The target was the UPF0337 protein Atu4724: MDWNRVEGNWKQMKGKVKEQWGKLTDDDLDVINGKREQLEGKIQERYGYEKDRTKKDIDDWYGRQGW

The starting antibody Fv, numbered sequentially along each chain, was: VH: QVQLQQSGPRLVRPSQTLSLTCAISGDSITSSYLAWSWIRQSPSRGLEWLGRTIFLSKWFNDYAVSVKSRITVNPDTSRNQFTLQLNSVTPEDTALYYCARMPGHGQPTPDVYWGQGTLVTVSS VL: QSALTQPASVSGSPGQSITISCTGTSSSGGDYYDATWYQQHPDKAPKVLLYFVDKRPSGVSSRFSGSKSGNTASLTISGLQAEDQADYHCSSYAVIYTLVFGGGTKLTVL

Predicted starting complex, target first:
Amino acid sequence: MDWNRVEGNWKQMKGKVKEQWGKLTDDDLDVINGKREQLEGKIQERYGYEKDRTKKDIDDWYGRQGW
Amino acid sequence: QVQLQQSGPRLVRPSQTLSLTCAISGDSITSSYLAWSWIRQSPSRGLEWLGRTIFLSKWFNDYAVSVKSRITVNPDTSRNQFTLQLNSVTPEDTALYYCARMPGHGQPTPDVYWGQGTLVTVSS
Amino acid sequence: QSALTQPASVSGSPGQSITISCTGTSSSGGDYYDATWYQQHPDKAPKVLLYFVDKRPSGVSSRFSGSKSGNTASLTISGLQAEDQADYHCSSYAVIYTLVFGGGTKLTVL
């Protein structure tokens, strides 16, 4: 996994992130600003998921983007 | 408005392939992050999610472990429909089969659209 | 065997409250964070009552509420009415993007 691909393309990627995690607000996406740890924190906050579930969901989402 | 119309045979012989089609109107099968799903219901097992196809960067398929070796769900973008193939059926596959458009994982929406259901009997 | 366990049946009288449980496997299985509840009347497709544990779709009565505790999600129906007699199903996503249903609960209104 190369998270720099998400960070470097955040304008395009935040739409795909919101598509996957529709509870995230536009303000949440601005706070996240392409940072994986911020995305993890916001998903845990909005969905109540534990850390391990959140990390796996993000990894699975990343693997399904057409890199 | 979104509508799902099912078609396919109601009687299938053991060892044959069960094939059902779900035609979509009021939406596009290539709409991103919608789960084009097959669910069946029987008195002995209740509701059983079988699998789905979903469009992201490409088509992805996810299947229930119980049928994974026998199932295929295919999108057909030219006809705006999706199909179920279930190989090597037995009488245990007798059920009411539904297609459904379900939200993708993580979406905060209750929007599930069901086809009309097809009762499929697997018998000699 | 379903990964989500529901009681096979429950009953109540008009005006009472009843609760239906949906229990996943702790630590290793069932994903109770995404619990969705469906109501199903005879000869009809299931209808979403609650999603994400406690969210009510537009048009669903506030008599239906949801909660979770540990690995158990609960559907509560207050002010029970005759039309609430139906089958109730819970569902949740498994870790690998697969959906699972509970075995279903038949509610009888006496």
């Amino acid at each position: 996994m190369d998270w720099n691909r998400v960070e470097g393309n955040w304008k395009q990627m935040k739409g795909k992130v919101k598509e996957q995690w529709g509870k995230l607000t536009d303000d949440d996406l601005d706070v996240i600003n392409g940072k994986r740890e911020q995305l993890e924190g916001k998903i845990q906050e909005r969905y109540g998921y534990e850390k391990d579930r959140t990390k796996k969901d993000i990894d699975d989402w990343y693997g399904r983007q057409g890199w | 408005q979104v509508q799902l119309q099912q078609s396919g045979p109601r009687l299938v012989r053991p060892s044959q392939t069960l094939s059902l089609t779900c035609a979509i109107s009021g939406d596009s099968i290539t709409s991103s992050y919608l789960a084009w799903s097959w669910i069946r219901q029987s008195p002995s097992r209740g509701l059983e999610w079988l699998g789905r196809t979903i469009f992201l960067s490409k088509w992805f398929n996810d299947y229930a472990v119980s049928v994974k070796s026998r199932i295929t769900v295919n999108p057909d973008t030219s006809r705006n429909q999706f199909t179920l193939q279930l190989n090597s059926v037995t009488p245990e596959d007798t059920a009411l089969y539904y297609c459904a458009r379900m939200p993708g994982h993580g979406q905060p929406t209750p929007d599930v659209y069901w086809g009309q259901g097809t009762l499929v009997t697997v018998s000699s | 065997q379903s990964a989500l366990t529901q009681p096979a049946s429950v009953s109540g009288s008009p005006g009472q409250s009843i609760t239906i449980s949906c229990t996943g496997t702790s630590s290793s299985g069932g994903d109770y964070y995404d619990a969705t509840w469906y109501q199903q009347h005879p000869d009809k497709a299931p209808k979403v009552l609650l999603y994400f544990v406690d969210k009510r779709p537009s048009g669903v009565s506030s008599r239906f509420s949801g909660s979770k505790s540990g690995n158990t999600a609960s559907l509560t129906i207050s002010g029970l009415q005759a039309e609430d007699q139906a089958d109730y199903h819970c569902s949740s996503y498994a870790v690998i993007y697969t959906l699972v249903f509970g075995g279903g609960t038949k509610l009888t209104v006496l």

All the structures and effects described here were predicted by computation, and none was tested in the laboratory.

The first mutant combined heavy S57D in CDR-H2 with light Y97N in CDR-L3, and it ranked worse than the starting design, our baseline. Heavy Ser57 had no stable contact, while light Tyr97 lay against target Arg64. Losing that ring may have mattered, but the mutant could not be placed reliably on the target.

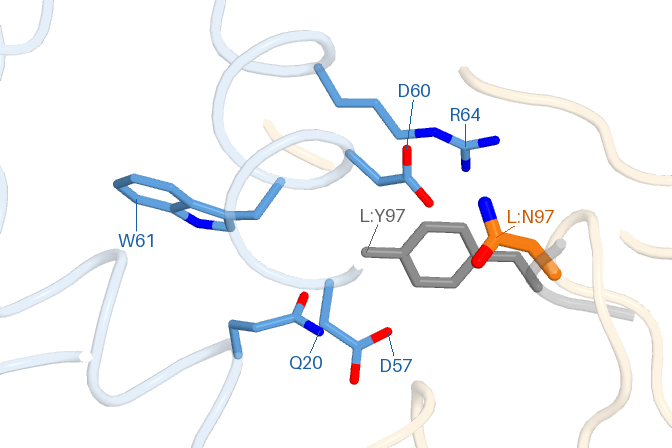
Light Y97N overlaid on the baseline pose near target Asp60, Trp61 and Arg64, with the old side chain gray, the new one orange and target residues blue. Here and below, any dashes link polar atoms that lie close in one sampled model; the text goes by what most predictions agree on, which may be fewer bonds.

With heavy F60V in CDR-H2 and heavy Q107Y in CDR-H3, predicted binding was greatly reduced. Heavy Phe60 had rested on target Arg64, and heavy Gln107 had hydrogen-bonded to the backbone of target Glu19. Valine offers arginine less surface than a flat ring does, although the uncertain pose left the cause open.

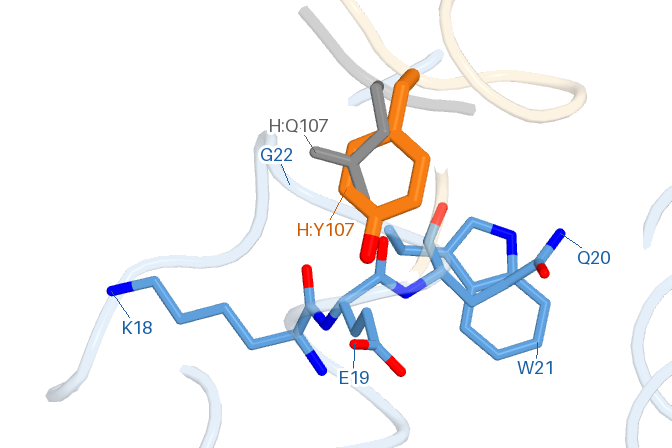
Heavy Q107Y overlaid on the baseline pose, beside target Lys18 through Gly22.

Light D31K in CDR-L1, together with light V95T in CDR-L3, ranked far better and became the baseline. Light Asp31 had only grazed target Arg53, whereas the lysine lay against the oppositely charged target Glu50. Light Thr95, like the valine, made little contact. Nearby, however, light Ile96 settled onto target Asp60 and Trp61, and light Tyr93 gained a backbone hydrogen bond to target Arg53, while heavy His105 lost its bond to target Gln20. A better-seated CDR-L3 may explain the gain.

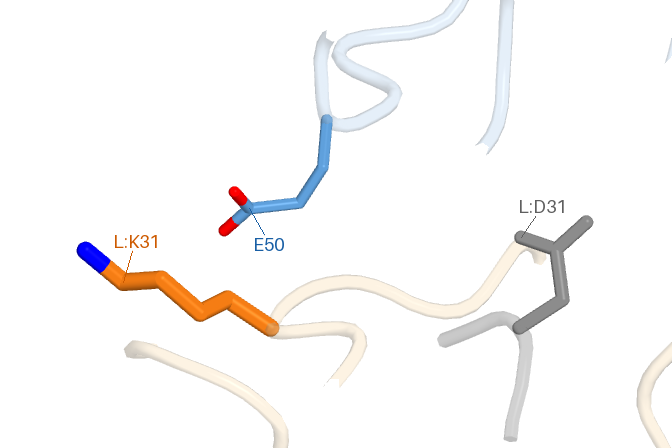
Light D31K beside target Glu50, with the previous binder overlaid on the new pose.

Next came heavy L56Y in CDR-H2 and light Y32F in CDR-L1, and predicted affinity was higher. Heavy Leu56 had made no lasting contact, but the tyrosine packed against target Lys16 and Glu19 and hydrogen-bonded to the target's Lys16 backbone and Trp61. Hydrogen bonds also formed from heavy Ser57 to target Lys16, heavy His105 to target Gln20, and light Tyr97 to the target Trp61 backbone. Light position 32 had no steady contact either way, so the new tyrosine, offering both ring and hydroxyl, seemed the likelier contributor, though it was not tested alone. Both substitutions joined the baseline.

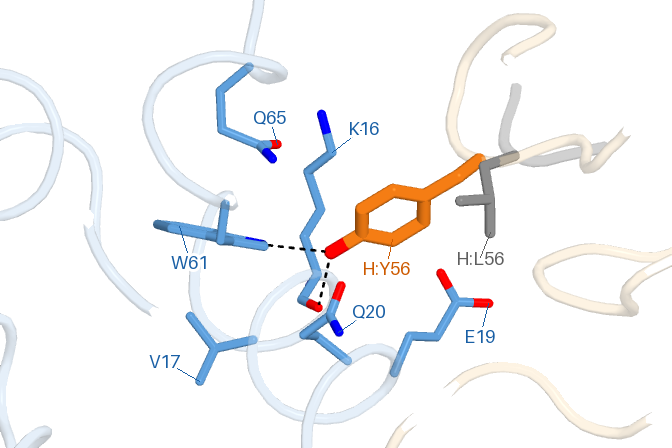
Heavy L56Y among target Lys16, Glu19, Gln20 and Trp61.

Light Y33D in CDR-L1 plus light F52Y in CDR-L2 made a much poorer predicted binder. Light Tyr33 had covered target Gly48 and Tyr49, and the aspartate touched target Tyr47 instead. Light Tyr52 kept the phenylalanine's contact with target Lys23 but not with Tyr47, and heavy Tyr56 stopped packing against target Lys16. A short acid probably made a poor replacement for a ring along this target loop.

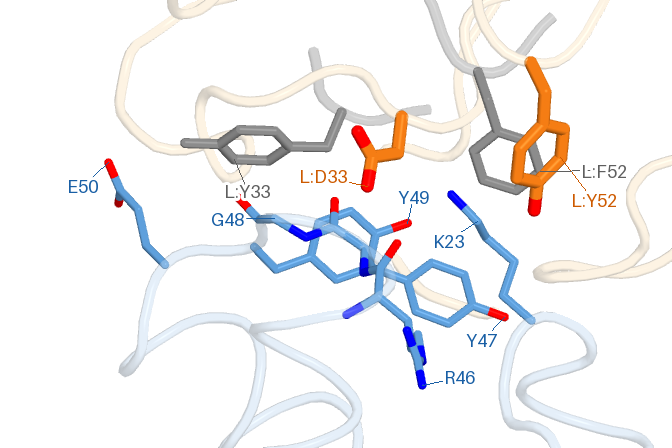
Light Y33D and F52Y with target Lys23 and Arg46 through Glu50.

The mutant carrying heavy F60D and, in CDR-H3, heavy G106S ranked far worse. The aspartate scarcely reached target Arg64, despite their opposite charges. Heavy Ser106 pressed against target Trp21 and Tyr47 and kept the backbone bond to the latter, but lost glycine's backbone pairing with target Gly22. Heavy Ser32 and Tyr56 lost hydrogen bonds too. Either the missing ring or crowding by the serine could have been responsible.

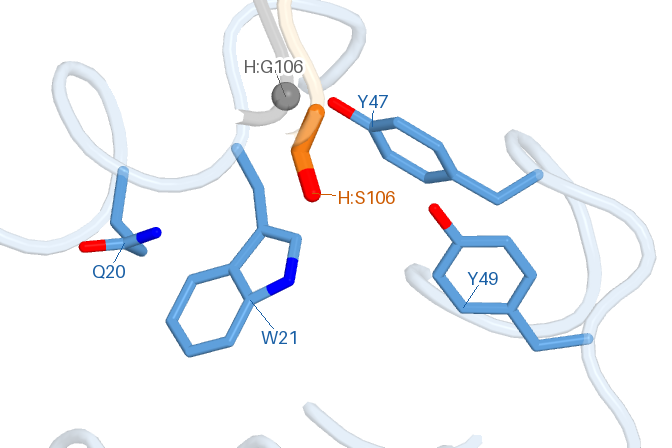
Heavy G106S near target Gln20, Trp21, Tyr47 and Tyr49.

Heavy S57H and F60H, both in CDR-H2, left predicted binding essentially unchanged, and the baseline stayed. Heavy His57 packed against target Lys16 where serine had hydrogen-bonded, and heavy His60 preserved the packing on target Arg64, though light Tyr97 lost its bond to the target Trp61 backbone. Another flat ring apparently could stand in for phenylalanine.

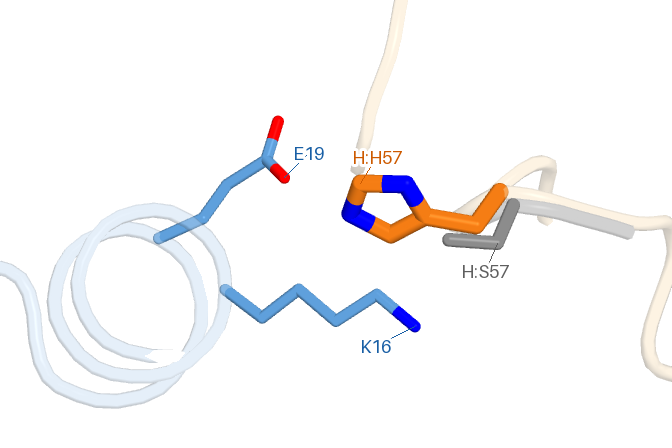
Heavy S57H beside target Lys16 and Glu19.

For heavy N61D in CDR-H2 with light Y33T, predicted affinity was much lower. Heavy Asn61 had only brushed target Arg64, while light Tyr33 had lain across target Gly48 and Tyr49. Threonine would be expected to cover less of that surface, but there was no dependable pose to confirm it.

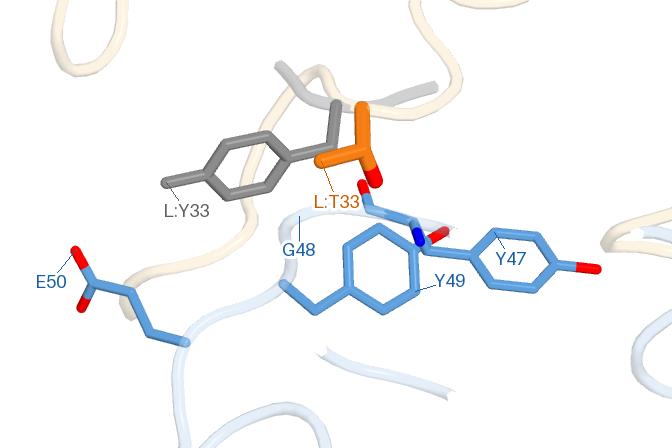
Light Y33T overlaid on the baseline pose, beside target Tyr47 through Glu50.

A single substitution in CDR-L3, light I96N, ranked far worse. The isoleucine had nestled against Asp57, Asp60 and Trp61 on a target helix. The mutant's pose was unresolved, but with nothing else changed, the result suggested that this patch favored nonpolar bulk over a polar amide.

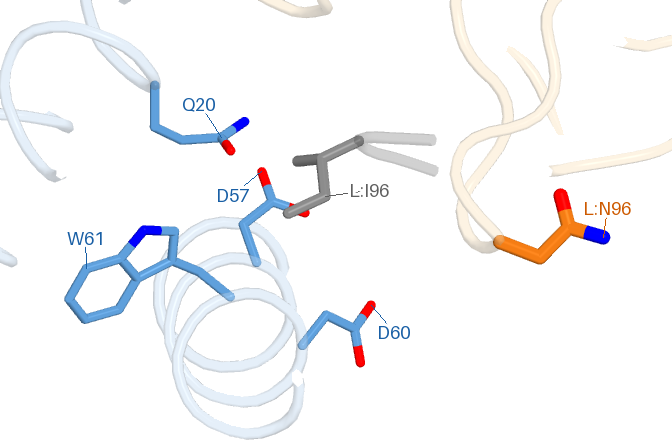
Light I96N overlaid on the baseline pose near target Asp57, Asp60 and Trp61.

Pairing heavy N61D with light Y93H in CDR-L3 sharply reduced predicted binding. Heavy Asp61 lost the asparagine's faint contact with target Arg64, and light His93 merely skimmed target Arg53, without the earlier backbone bond. Heavy His105 also lost its bonds to target Gln20 and Tyr49, and light Ile96 came off target Trp61. Heavy N61D was never tried alone, so its share of the damage remained unclear.

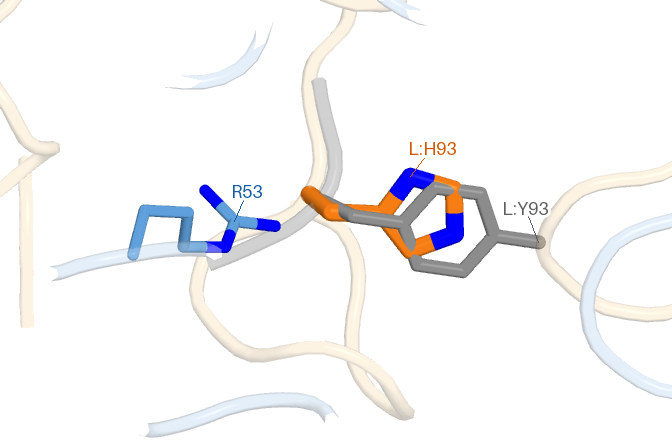
Light Y93H beside target Arg53.

Heavy R52Y and Y56E, both in CDR-H2, gave a far poorer predicted binder. The charges looked attractive: heavy Arg52 had sat near the likewise positive target Arg64, its replacement made no stable contact, and heavy Glu56 formed a salt bridge with that target arginine. But the contacts of heavy Tyr56 with target Lys16, Glu19 and Trp61 disappeared, as did hydrogen bonds from heavy Ser32, Tyr33 and Ser57. The salt bridge apparently could not repay that loss.

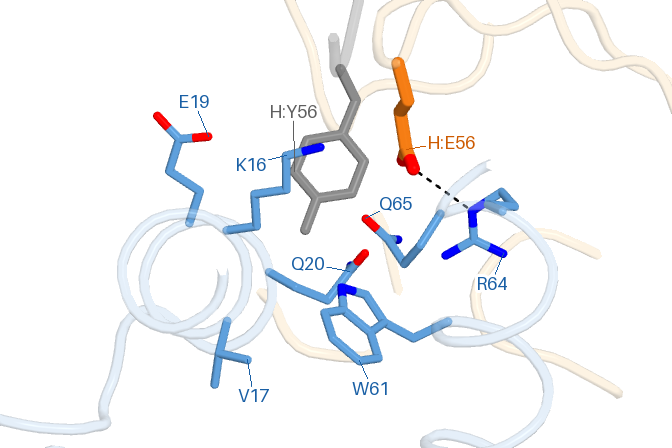
Heavy Y56E with target Lys16, Glu19, Trp61 and Arg64.

Heavy Y33P in CDR-H1, combined with light Y33H, ranked far worse. Heavy Tyr33 had packed against target Glu19 and Gln20 and hydrogen-bonded to the latter, and proline kept none of this. The pose moved, and heavy Tyr56 lost its bonds to target Lys16 and Trp61. Light His33 still covered target Gly48 and Tyr49 and bonded to that glycine's backbone, which made the proline the likelier cause.

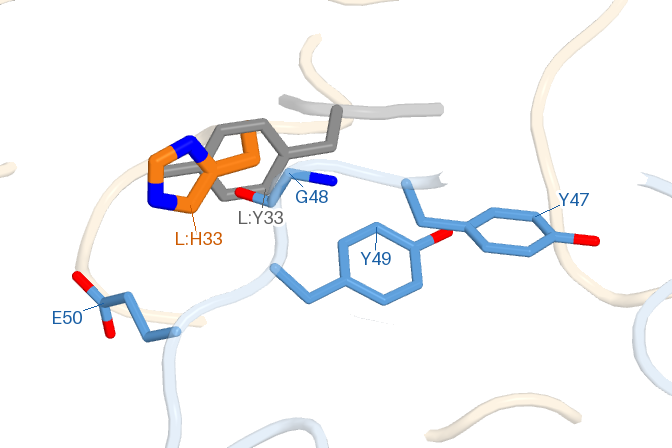
Light Y33H beside target Tyr47 through Glu50.

Predicted affinity was lower for the pair heavy Y33N and Q107Y.

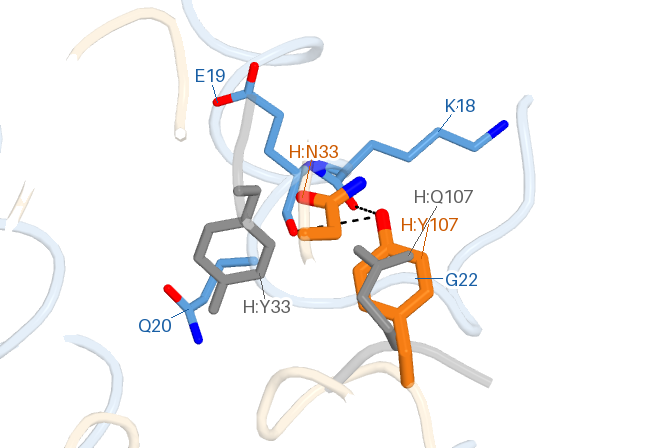
Heavy Q107Y and Y33N near target Lys18, Glu19, Gln20 and Gly22.

With heavy S57W and Q107K, predicted binding was strongly reduced. The tryptophan exchanged serine's bond to target Lys16 for contacts with target Asn9, Gln12, Met13 and Trp67 in a displaced pose. Heavy Lys107 lost glutamine's bond to the target Glu19 backbone and only grazed target Arg64 and Gly66, while light Tyr33 left target Tyr49. The new contacts seemed to come at the expense of the original fit.

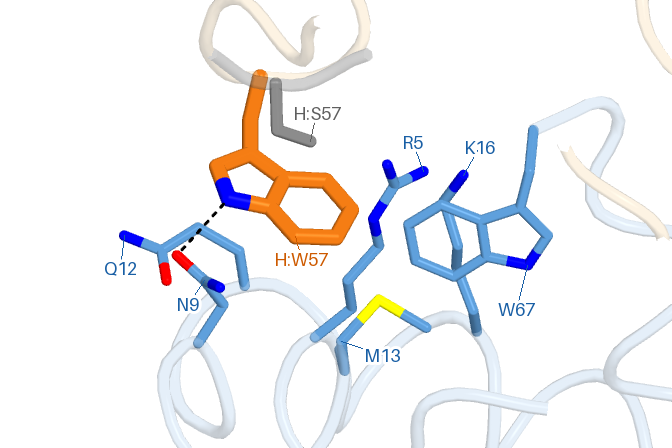
Heavy S57W near target Asn9, Gln12, Met13 and Trp67, with the previous binder overlaid on the new pose.

Light K31D, which returned that CDR-L1 position to aspartate, ranked better and became the baseline. The lysine's salt bridge with target Glu50 gave way to one with target Arg53, which light Asp34 also engaged. That pairing apparently outweighed the hydrogen bonds lost by heavy His105 and light Tyr93 and Tyr97. It also hinted that the earlier gain from light D31K and V95T owed more to the threonine, although the background had since changed.

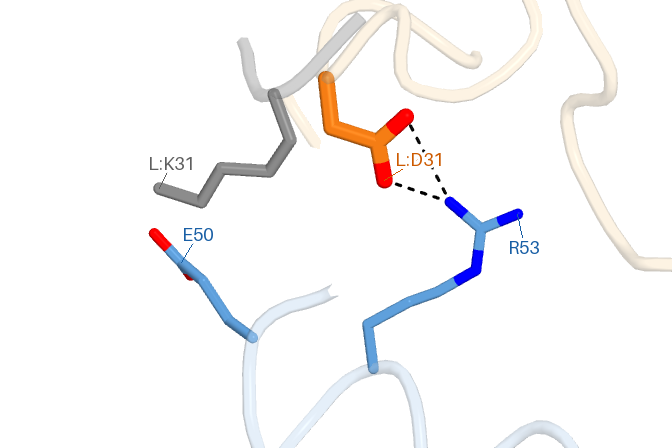
Light K31D with target Glu50 and Arg53.

That mutant was the best overall, carrying heavy L56Y, light Y32F and light V95T, and it ranked far better than the start: VH: QVQLQQSGPRLVRPSQTLSLTCAISGDSITSSYLAWSWIRQSPSRGLEWLGRTIFYSKWFNDYAVSVKSRITVNPDTSRNQFTLQLNSVTPEDTALYYCARMPGHGQPTPDVYWGQGTLVTVSS VL: QSALTQPASVSGSPGQSITISCTGTSSSGGDFYDATWYQQHPDKAPKVLLYFVDKRPSGVSSRFSGSKSGNTASLTISGLQAEDQADYHCSSYATIYTLVFGGGTKLTVL

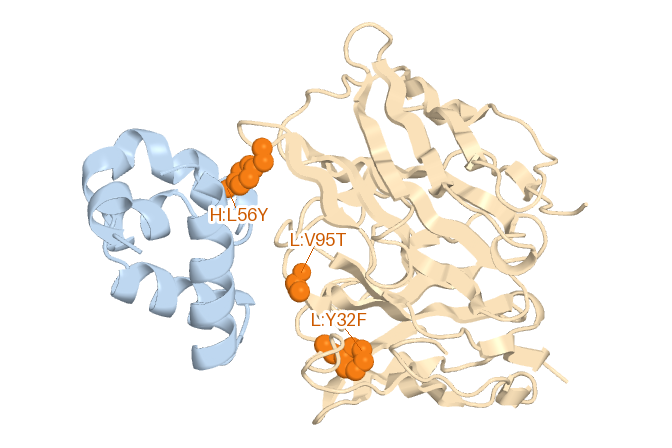
The final complex, with the target pale blue, the binder pale orange and side chains that differ from the start as orange spheres.

So what did this target want? On the heavy chain, the predictions favored tyrosines at 33 and 56, able to pack and hydrogen-bond around target Lys16, Glu19 and Gln20. They favored heavy Gly106 and Gln107 for bonding to the target backbone, and a flat ring at heavy 60 against target Arg64. On the light chain, they favored a nonpolar Ile96 against target Trp61, aromatic rings at 33, 52 and 97, and aspartates at 31 and 34 facing target Arg53. They generally disfavored replacing these rings or the isoleucine with short polar or charged side chains, and gaining new contacts at the cost of the network around heavy Tyr56. Because most substitutions came in pairs, the clearest evidence for individual positions was at light 31 and 96.